Target, a HEAT repeat domain-containing protein from Ruminococcus (possibly one domain of it): MKIEQIFREFERALENEYYMELAKKEVMTVPLLIEVFLDDDYANSLWAEQLLECISGENPKLLYPFFEYIAKGLDSKNSYLAWNTWKILVRLLPVDSDNKFELVKEKFYDALLSHNLPEFSIACDCAVPVFYSKPNEQERILNIMKKSSEKKFYLGNDELKNSGKMAEEKVQIFLERIINDKTKAENNALLI

Starting minibinder, 63 residues: MDREIEVGIKLARQFMKKSKGKGPVTLATIFAIKELAEFAVEKGLEDYSLDEIAEEYLKWKNS

This is the structural model for those sequences.
Amino acid sequence: MKIEQIFREFERALENEYYMELAKKEVMTVPLLIEVFLDDDYANSLWAEQLLECISGENPKLLYPFFEYIAKGLDSKNSYLAWNTWKILVRLLPVDSDNKFELVKEKFYDALLSHNLPEFSIACDCAVPVFYSKPNEQERILNIMKKSSEKKFYLGNDELKNSGKMAEEKVQIFLERIINDKTKAENNALLI
Amino acid sequence: MDREIEVGIKLARQFMKKSKGKGPVTLATIFAIKELAEFAVEKGLEDYSLDEIAEEYLKWKNS
């Protein structure tokens, strides 16, 4: 096919590593990467997710205009796509000047209250950046996290072995992270 | 830049629809679609299909 000839020429012209570095800086590649990421039928959504996650950490302002577009992944029937979308979106919160988090806030809390262990686990990891970027949410997050340490999870009708201990560990990691950051900030203020 | 982006999104969607189940979309695919979108805007071919734009691109490149 004619389009395959064009792609083959591009594959011969440049190494994949060159394209990876160029994609981190090129604004036009972002919507194309999001289209590949959102396409549940392609095996390549993982590499597009990894690159988008990398960009979200290194250059969040490049992705921020596309927040709502990326957020479509939260509605995917593919659970991995929905969970990976959270990993990208929370890295945009430091630059969320338009407060776009409000569009997905209740979905975040649905995940944090989920009966699905992987969904709960990812939401706990994401709770740190939400906690710091959204001060008005701090009390609600703390209340949910404190209640979640006794939570049990199921696969169908079978309780997952050690699920209560795993939930307690996620809660403890979150609380220790918040405490350590507060102590560090107080110590830096004393050194001035 | 906005027009090239809109055309690029349309071309990417057409490609993924046609290529469903036929093999991976690669990063080189993304840059090829980017170049086709830019070509289409430059040549006034925004309303053409992916296959039509690709055909015109190869004619132009080989002339």
């Amino acid at each position: 096919m004619k389009i395959e000839q064009i792609f083959r020429e591009f594959e011969r012209a440049l190494e994949n590593e060159y394209y990876m570095e160029l994609a981190k800086k090129e604004v036009m590649t972002v919507p194309l990467l999001i289209e590949v990421f959102l396409d549940d039928d392609y095996a390549n959504s993982l590499w597009a997710e990894q690159l988008l996650e990398c960009i979200s950490g290194e250059n969040p302002k490049l992705l921020y205009p596309f927040f709502e577009y990326i957020a479509k992944g939260l509605d995917s029937k593919n659970s991995y796509l929905a969970w990976n979308t959270w990993k990208i979106l929370v890295r945009l919160l430091p630059v969320d000047s338009d407060n776009k988090f409000e569009l997905v806030k209740e979905k975040f809390y649905d995940a944090l209250l989920s009966h699905n262990l992987p969904e709960f686990s990812i939401a706990c990891d994401c709770a740190v950046p939400v906690f710091y970027s959204k001060p008005n949410e701090q009390e609600r997050i703390l209340n949910i996290m404190k209640k979640s340490s006794e939570k049990k999870f199921y696969l169908g009708n079978d309780e997952l072995k050690n699920s209560g201990k795993m939930a307690e560990e996620k809660v403890q990691i979150f609380l220790e992270r918040i405490i350590n950051d507060k102590t560090k900030a107080e110590n830096n203020a004393l050194l001035i | 830049m906005d027009r090239e982006i809109e055309v690029g999104i349309k071309l990417a969607r057409q490609f993924m629809k046609k290529s469903k189940g036929k093999g991976p979309v690669t990063l080189a695919t993304i840059f090829a679609i980017k170049e086709l979108a830019e070509f289409a805007v430059e040549k006034g071919l925004e309303d053409y299909s992916l296959d039509e734009i690709a055909e015109e691109y190869l004619k132009w490149k080989n002339s």

The site is mostly helical. Its nonpolar surface includes target I3, I6, F7, F10, Y19, M20, L32, V36 and W47, bordered by acids such as E9, E26 and E35. The binder meets it with three helices and a loop.

All structures and binding effects here are computed, and only experiments could confirm them. Each step is compared with the parent sequence, the best design so far.

## Step 1: A28P

What does A28P, early in binder helix 2, do?

Result: Predicted binding is stronger, and the mutation is kept. Alanine lay against target F10 and E11; proline meets Y19, while binder L27 gains target L51. A helix's first turn tolerates proline, whose ring may suit the aromatic surface nearby.

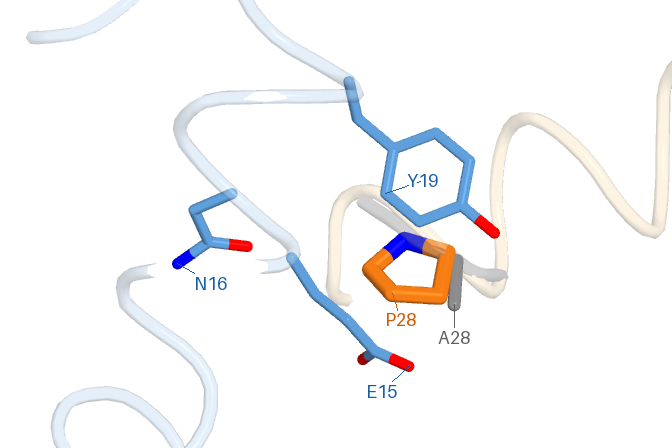
A28P near target E15, N16 and Y19, with the old side chain gray, the new one orange and target residues blue. Only one of the repeated predictions is pictured each time, with dashes for its possible hydrogen bonds; some don't hold up in repeat predictions, and the text doesn't count them.

## Step 2: V25Y

How does V25Y fare in the binder's loop?

Result: Predicted binding is weaker. Valine touched target V36 and N44, and its backbone hydrogen-bonded to N44. The variant cannot be placed reliably, so crowding by the larger ring is only a guess.

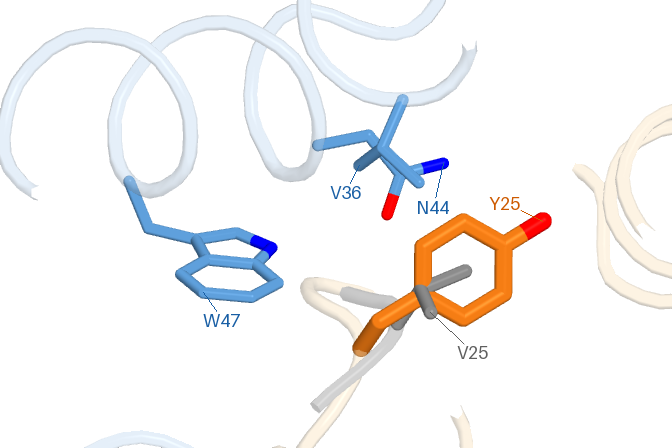
V25Y laid onto the parent's pose, with target V36, N44 and W47.

## Step 3: F31K

What follows from F31K in helix 2?

Result: Predicted binding is much weaker, and the binder's position becomes uncertain. Phenylalanine sat among target Y19, L22 and T29, largely nonpolar surroundings that probably suit a ring better than a charge.

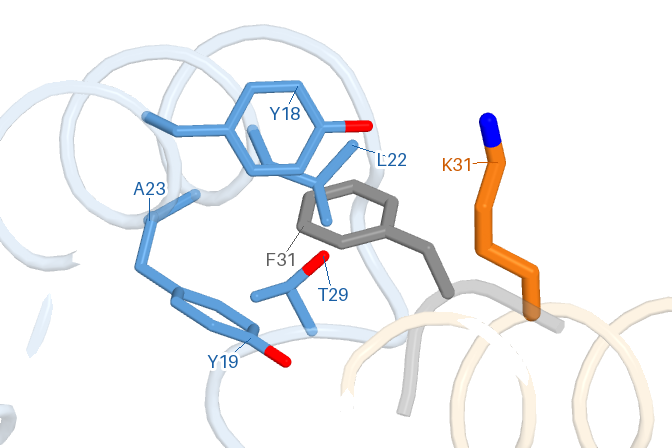
F31K with target Y18, Y19, L22, A23 and T29.

## Step 4: R13Q, M16E, F31L

What if R13Q and M16E in helix 1 accompany F31L?

Result: The trio gives much weaker predicted binding, with no dependable pose. Binder R13 formed a salt bridge with target E35, and M16 lay against target E35, V36 and D39. Removing that bridge, adding an acid beside acids and losing the ring at 31 could each contribute.

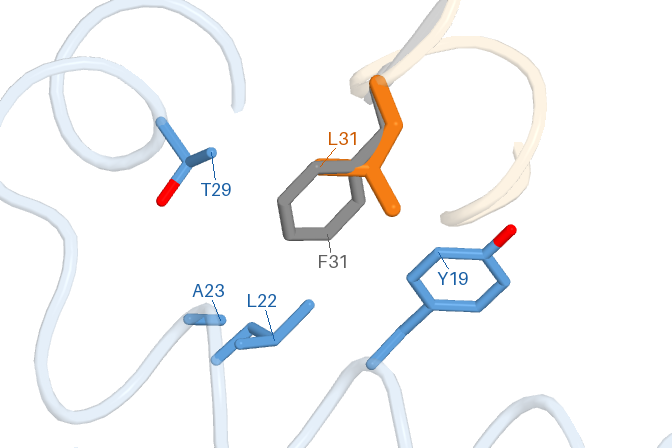
F31L laid onto the parent's pose, with target Y19, L22, A23 and T29.

## Step 5: E38K

Does the charge reversal E38K in helix 2 matter?

Result: Predicted binding is essentially unchanged, so the parent sequence stays. Glutamate only grazed target M28, and lysine finds no lasting partner. Binder K34 now forms a salt bridge with target E26, without evident benefit.

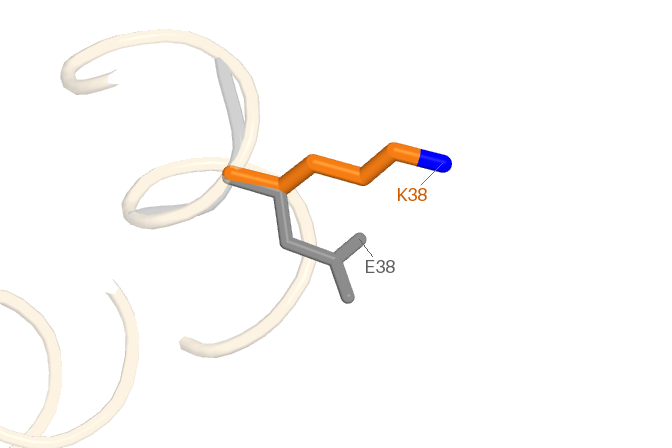
E38K, with no target residue close enough to draw.

## Step 6: T29M

What comes of T29M in binder helix 2?

Result: Predicted binding becomes much stronger, and M29 joins P28 in the parent sequence. Threonine had no consistent contact in the parent, whereas methionine reaches target F7. Its long, flexible side chain plausibly covers more of that ring, and it also suits a helix better.

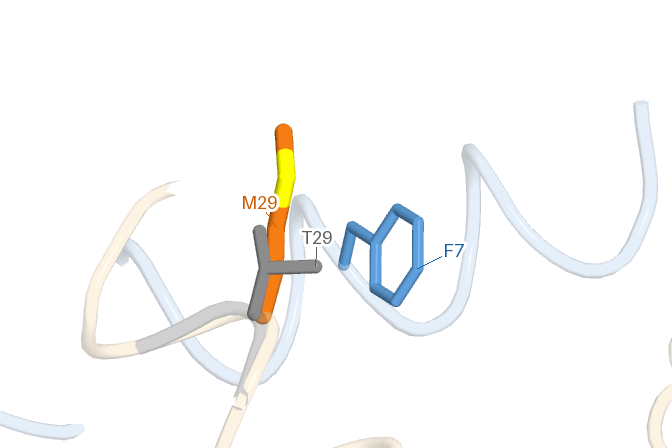
T29M beside target F7.

## Step 7: I9Y, I30L, E38N

How does I9Y in helix 1 combine with I30L and E38N in helix 2?

Result: Together they leave predicted binding much weaker. Binder I9 touched target P31, E35 and Y69; tyrosine retains only P31. L30 adds target L33 to L32 and V36, and N38 merely brushes M28. The losses at position 9 are a possible cause, but that mutation is not isolated.

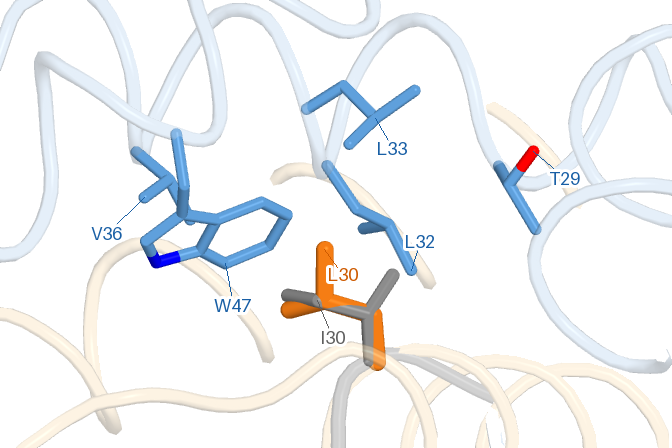
I30L with target T29, L32, L33, V36 and W47.

## Step 8: I30V

What about the smaller side chain of I30V?

Result: Predicted binding holds about level, and the parent sequence stands. Valine keeps target L32 and trades V36 for L33. Either branched hydrophobic residue appears to serve this patch.

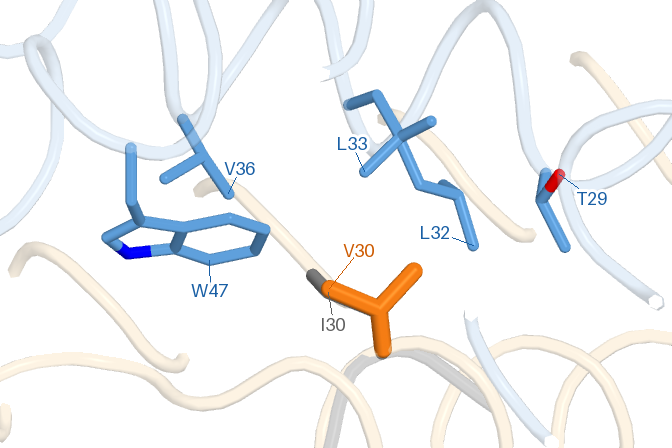
I30V with target T29, L32, L33, V36 and W47.

## Step 9: L27Y

What does L27Y do at the start of helix 2?

Result: Predicted binding turns much weaker. Tyrosine keeps leucine's partners, target Y19, M20 and L51, and adds N16 and W47. Elsewhere, contacts shift, with binder I5 losing target M28 and I30 losing V36. Leucine may simply fit better: touching more residues need not help.

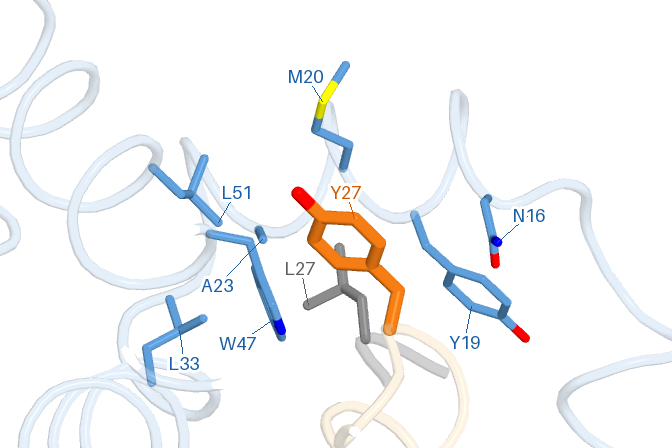
L27Y with target N16, Y19, M20, A23, L33, W47 and L51.

## Step 10: F31Y

What difference does the hydroxyl of F31Y make?

Result: Predicted binding is weaker. The ring still meets target F10, Y19, L22 and T29, and trades packing against A23 for hydrogen bonds to the backbone of Y19 and A23. These may not repay the cost of burying a polar group.

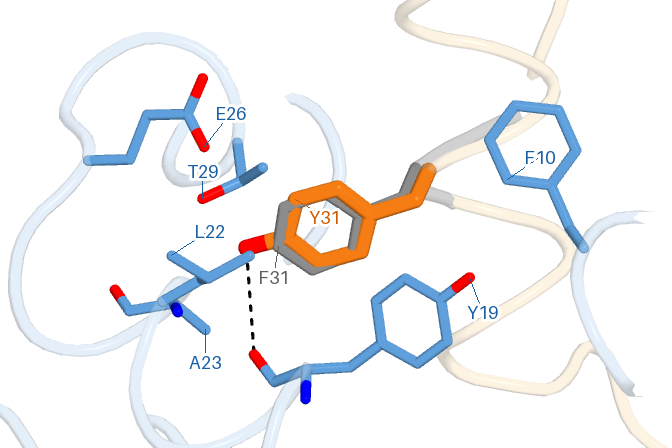
F31Y with target F10, Y19, L22, A23, E26 and T29.

## Step 11: A12F, A32R, E55S

How do A12F, A32R and E55S, one per helix, fare together?

Result: Much weaker binding is predicted. Binder A12 hardly reached target L32; phenylalanine presses on L32, E35 and V36, while binder M16 loses the latter two. R32 brings a charge to target F7 and F10, where alanine sat, and position 55 remains marginal. Crowding or buried charge could be responsible.

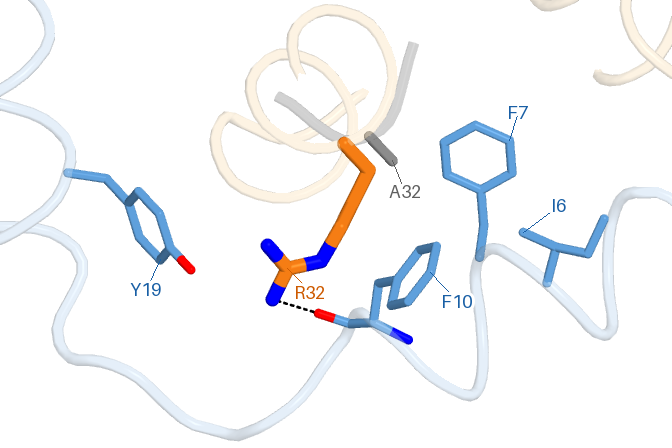
A32R with target I6, F7, F10 and Y19.

## Step 12: I9F, A32W, E35Q

What happens with I9F in helix 1 plus A32W and E35Q in helix 2?

Result: Again, predicted binding is much weaker. F9 adds target I34 and F66 to isoleucine's partners. W32 swaps target F7 for I6, and binder Q35 and F31 both draw away from target F10. Tryptophan may be wedging helix 2 outward, though the effects cannot be separated.

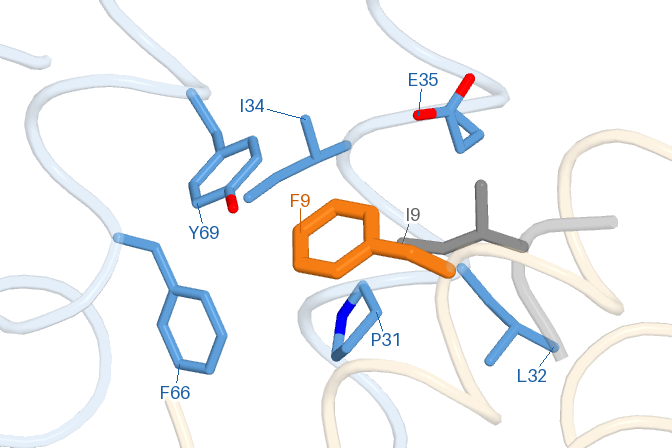
I9F with target P31, L32, I34, E35, F66 and Y69.

## Step 13: I9M, L27E, E55D

Where do I9M, L27E and E55D, spread across the three helices, lead?

Result: They give much weaker predicted binding and no trustworthy placement. Binder L27 lay among target Y19, M20 and L51, an unlikely home for an acid. However, I9, against target P31, E35 and Y69, changes too, as does the peripheral E55, so the cause stays open.

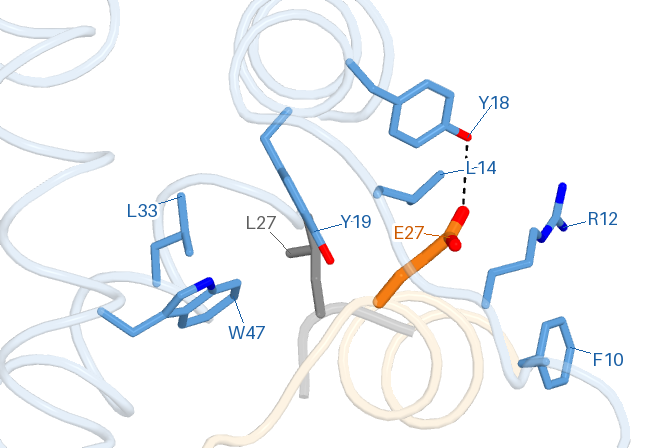
L27E with target F10, R12, L14, Y18, Y19, L33 and W47.

## Step 14: L50F

How does L50F in helix 3 compare?

Result: Predicted binding comes out weaker. Phenylalanine keeps leucine's contact with target I3 and adds F7, while binder A54 loses target K2. The ring may nudge helix 3 aside, but the contacts offer no clear explanation.

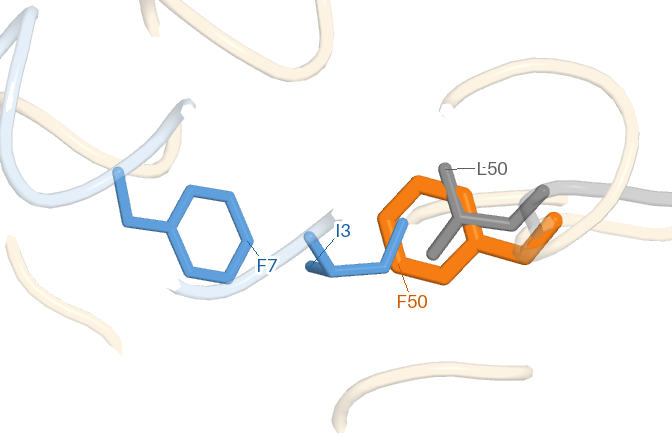
L50F with target I3 and F7.

## Step 15: F15Q, M16L, P24K

What do F15Q and M16L in helix 1 do alongside P24K in the loop?

Result: Predicted binding is stronger, and all three are kept. Q15 still touches target F7, and K24 still touches A43. L16 retains target E35, V36 and D39 and adds N44, against which binder V25 no longer packs. Leucine may fit better, or lysine may suit the acidic surroundings, but no single mutation can be credited.

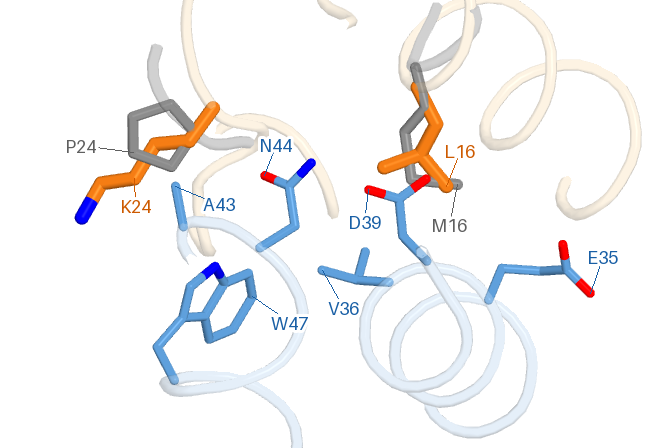
M16L and P24K with target E35, V36, D39, A43, N44 and W47.

## What this target wants

The best design carries F15Q, M16L, P24K, A28P and T29M. Its modelled interface is confident, and its predicted binding is much stronger than at the start.

Final sequence: MDREIEVGIKLARQQLKKSKGKGKVTLPMIFAIKELAEFAVEKGLEDYSLDEIAEEYLKWKNS

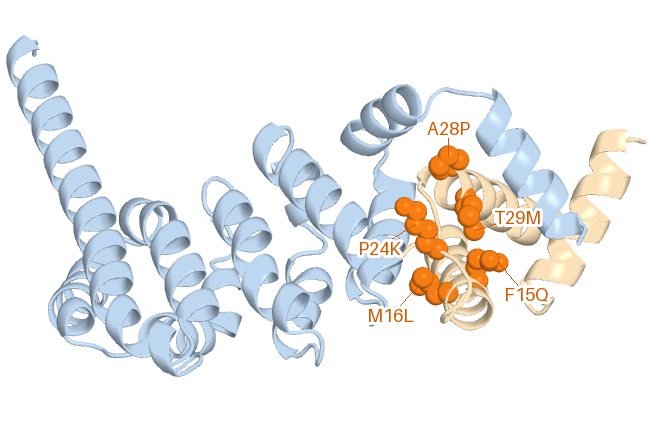
The final complex, with the target pale blue, the binder pale orange and side chains changed from the start as orange spheres.

The predictions favor a close-fitting, nonpolar face on binder helix 2: leucine at 27 against target Y19, M20, W47 and L51, proline at 28 by F10 and Y19, and methionine at 29 on F7. Position 30 accepts isoleucine or valine against target L32, and 31 prefers phenylalanine among target F10, Y19, L22 and A23.

Around that face, the predictions favor valine over tyrosine at binder position 25, whose backbone bonds to target N44 and W47, and leucine over phenylalanine at 50. Binder I9, L16 and A32 also belong to the best design, though tested only in groups. Binder R13 and K61 pair with target E35 and E9, with their separate value untested, while either charge serves at position 38.

The predictions argue against lysine or tyrosine at 31, and against larger rings at 25, 27 and 50. Less certainly, they discourage charge at 27 and charge or bulk at 32.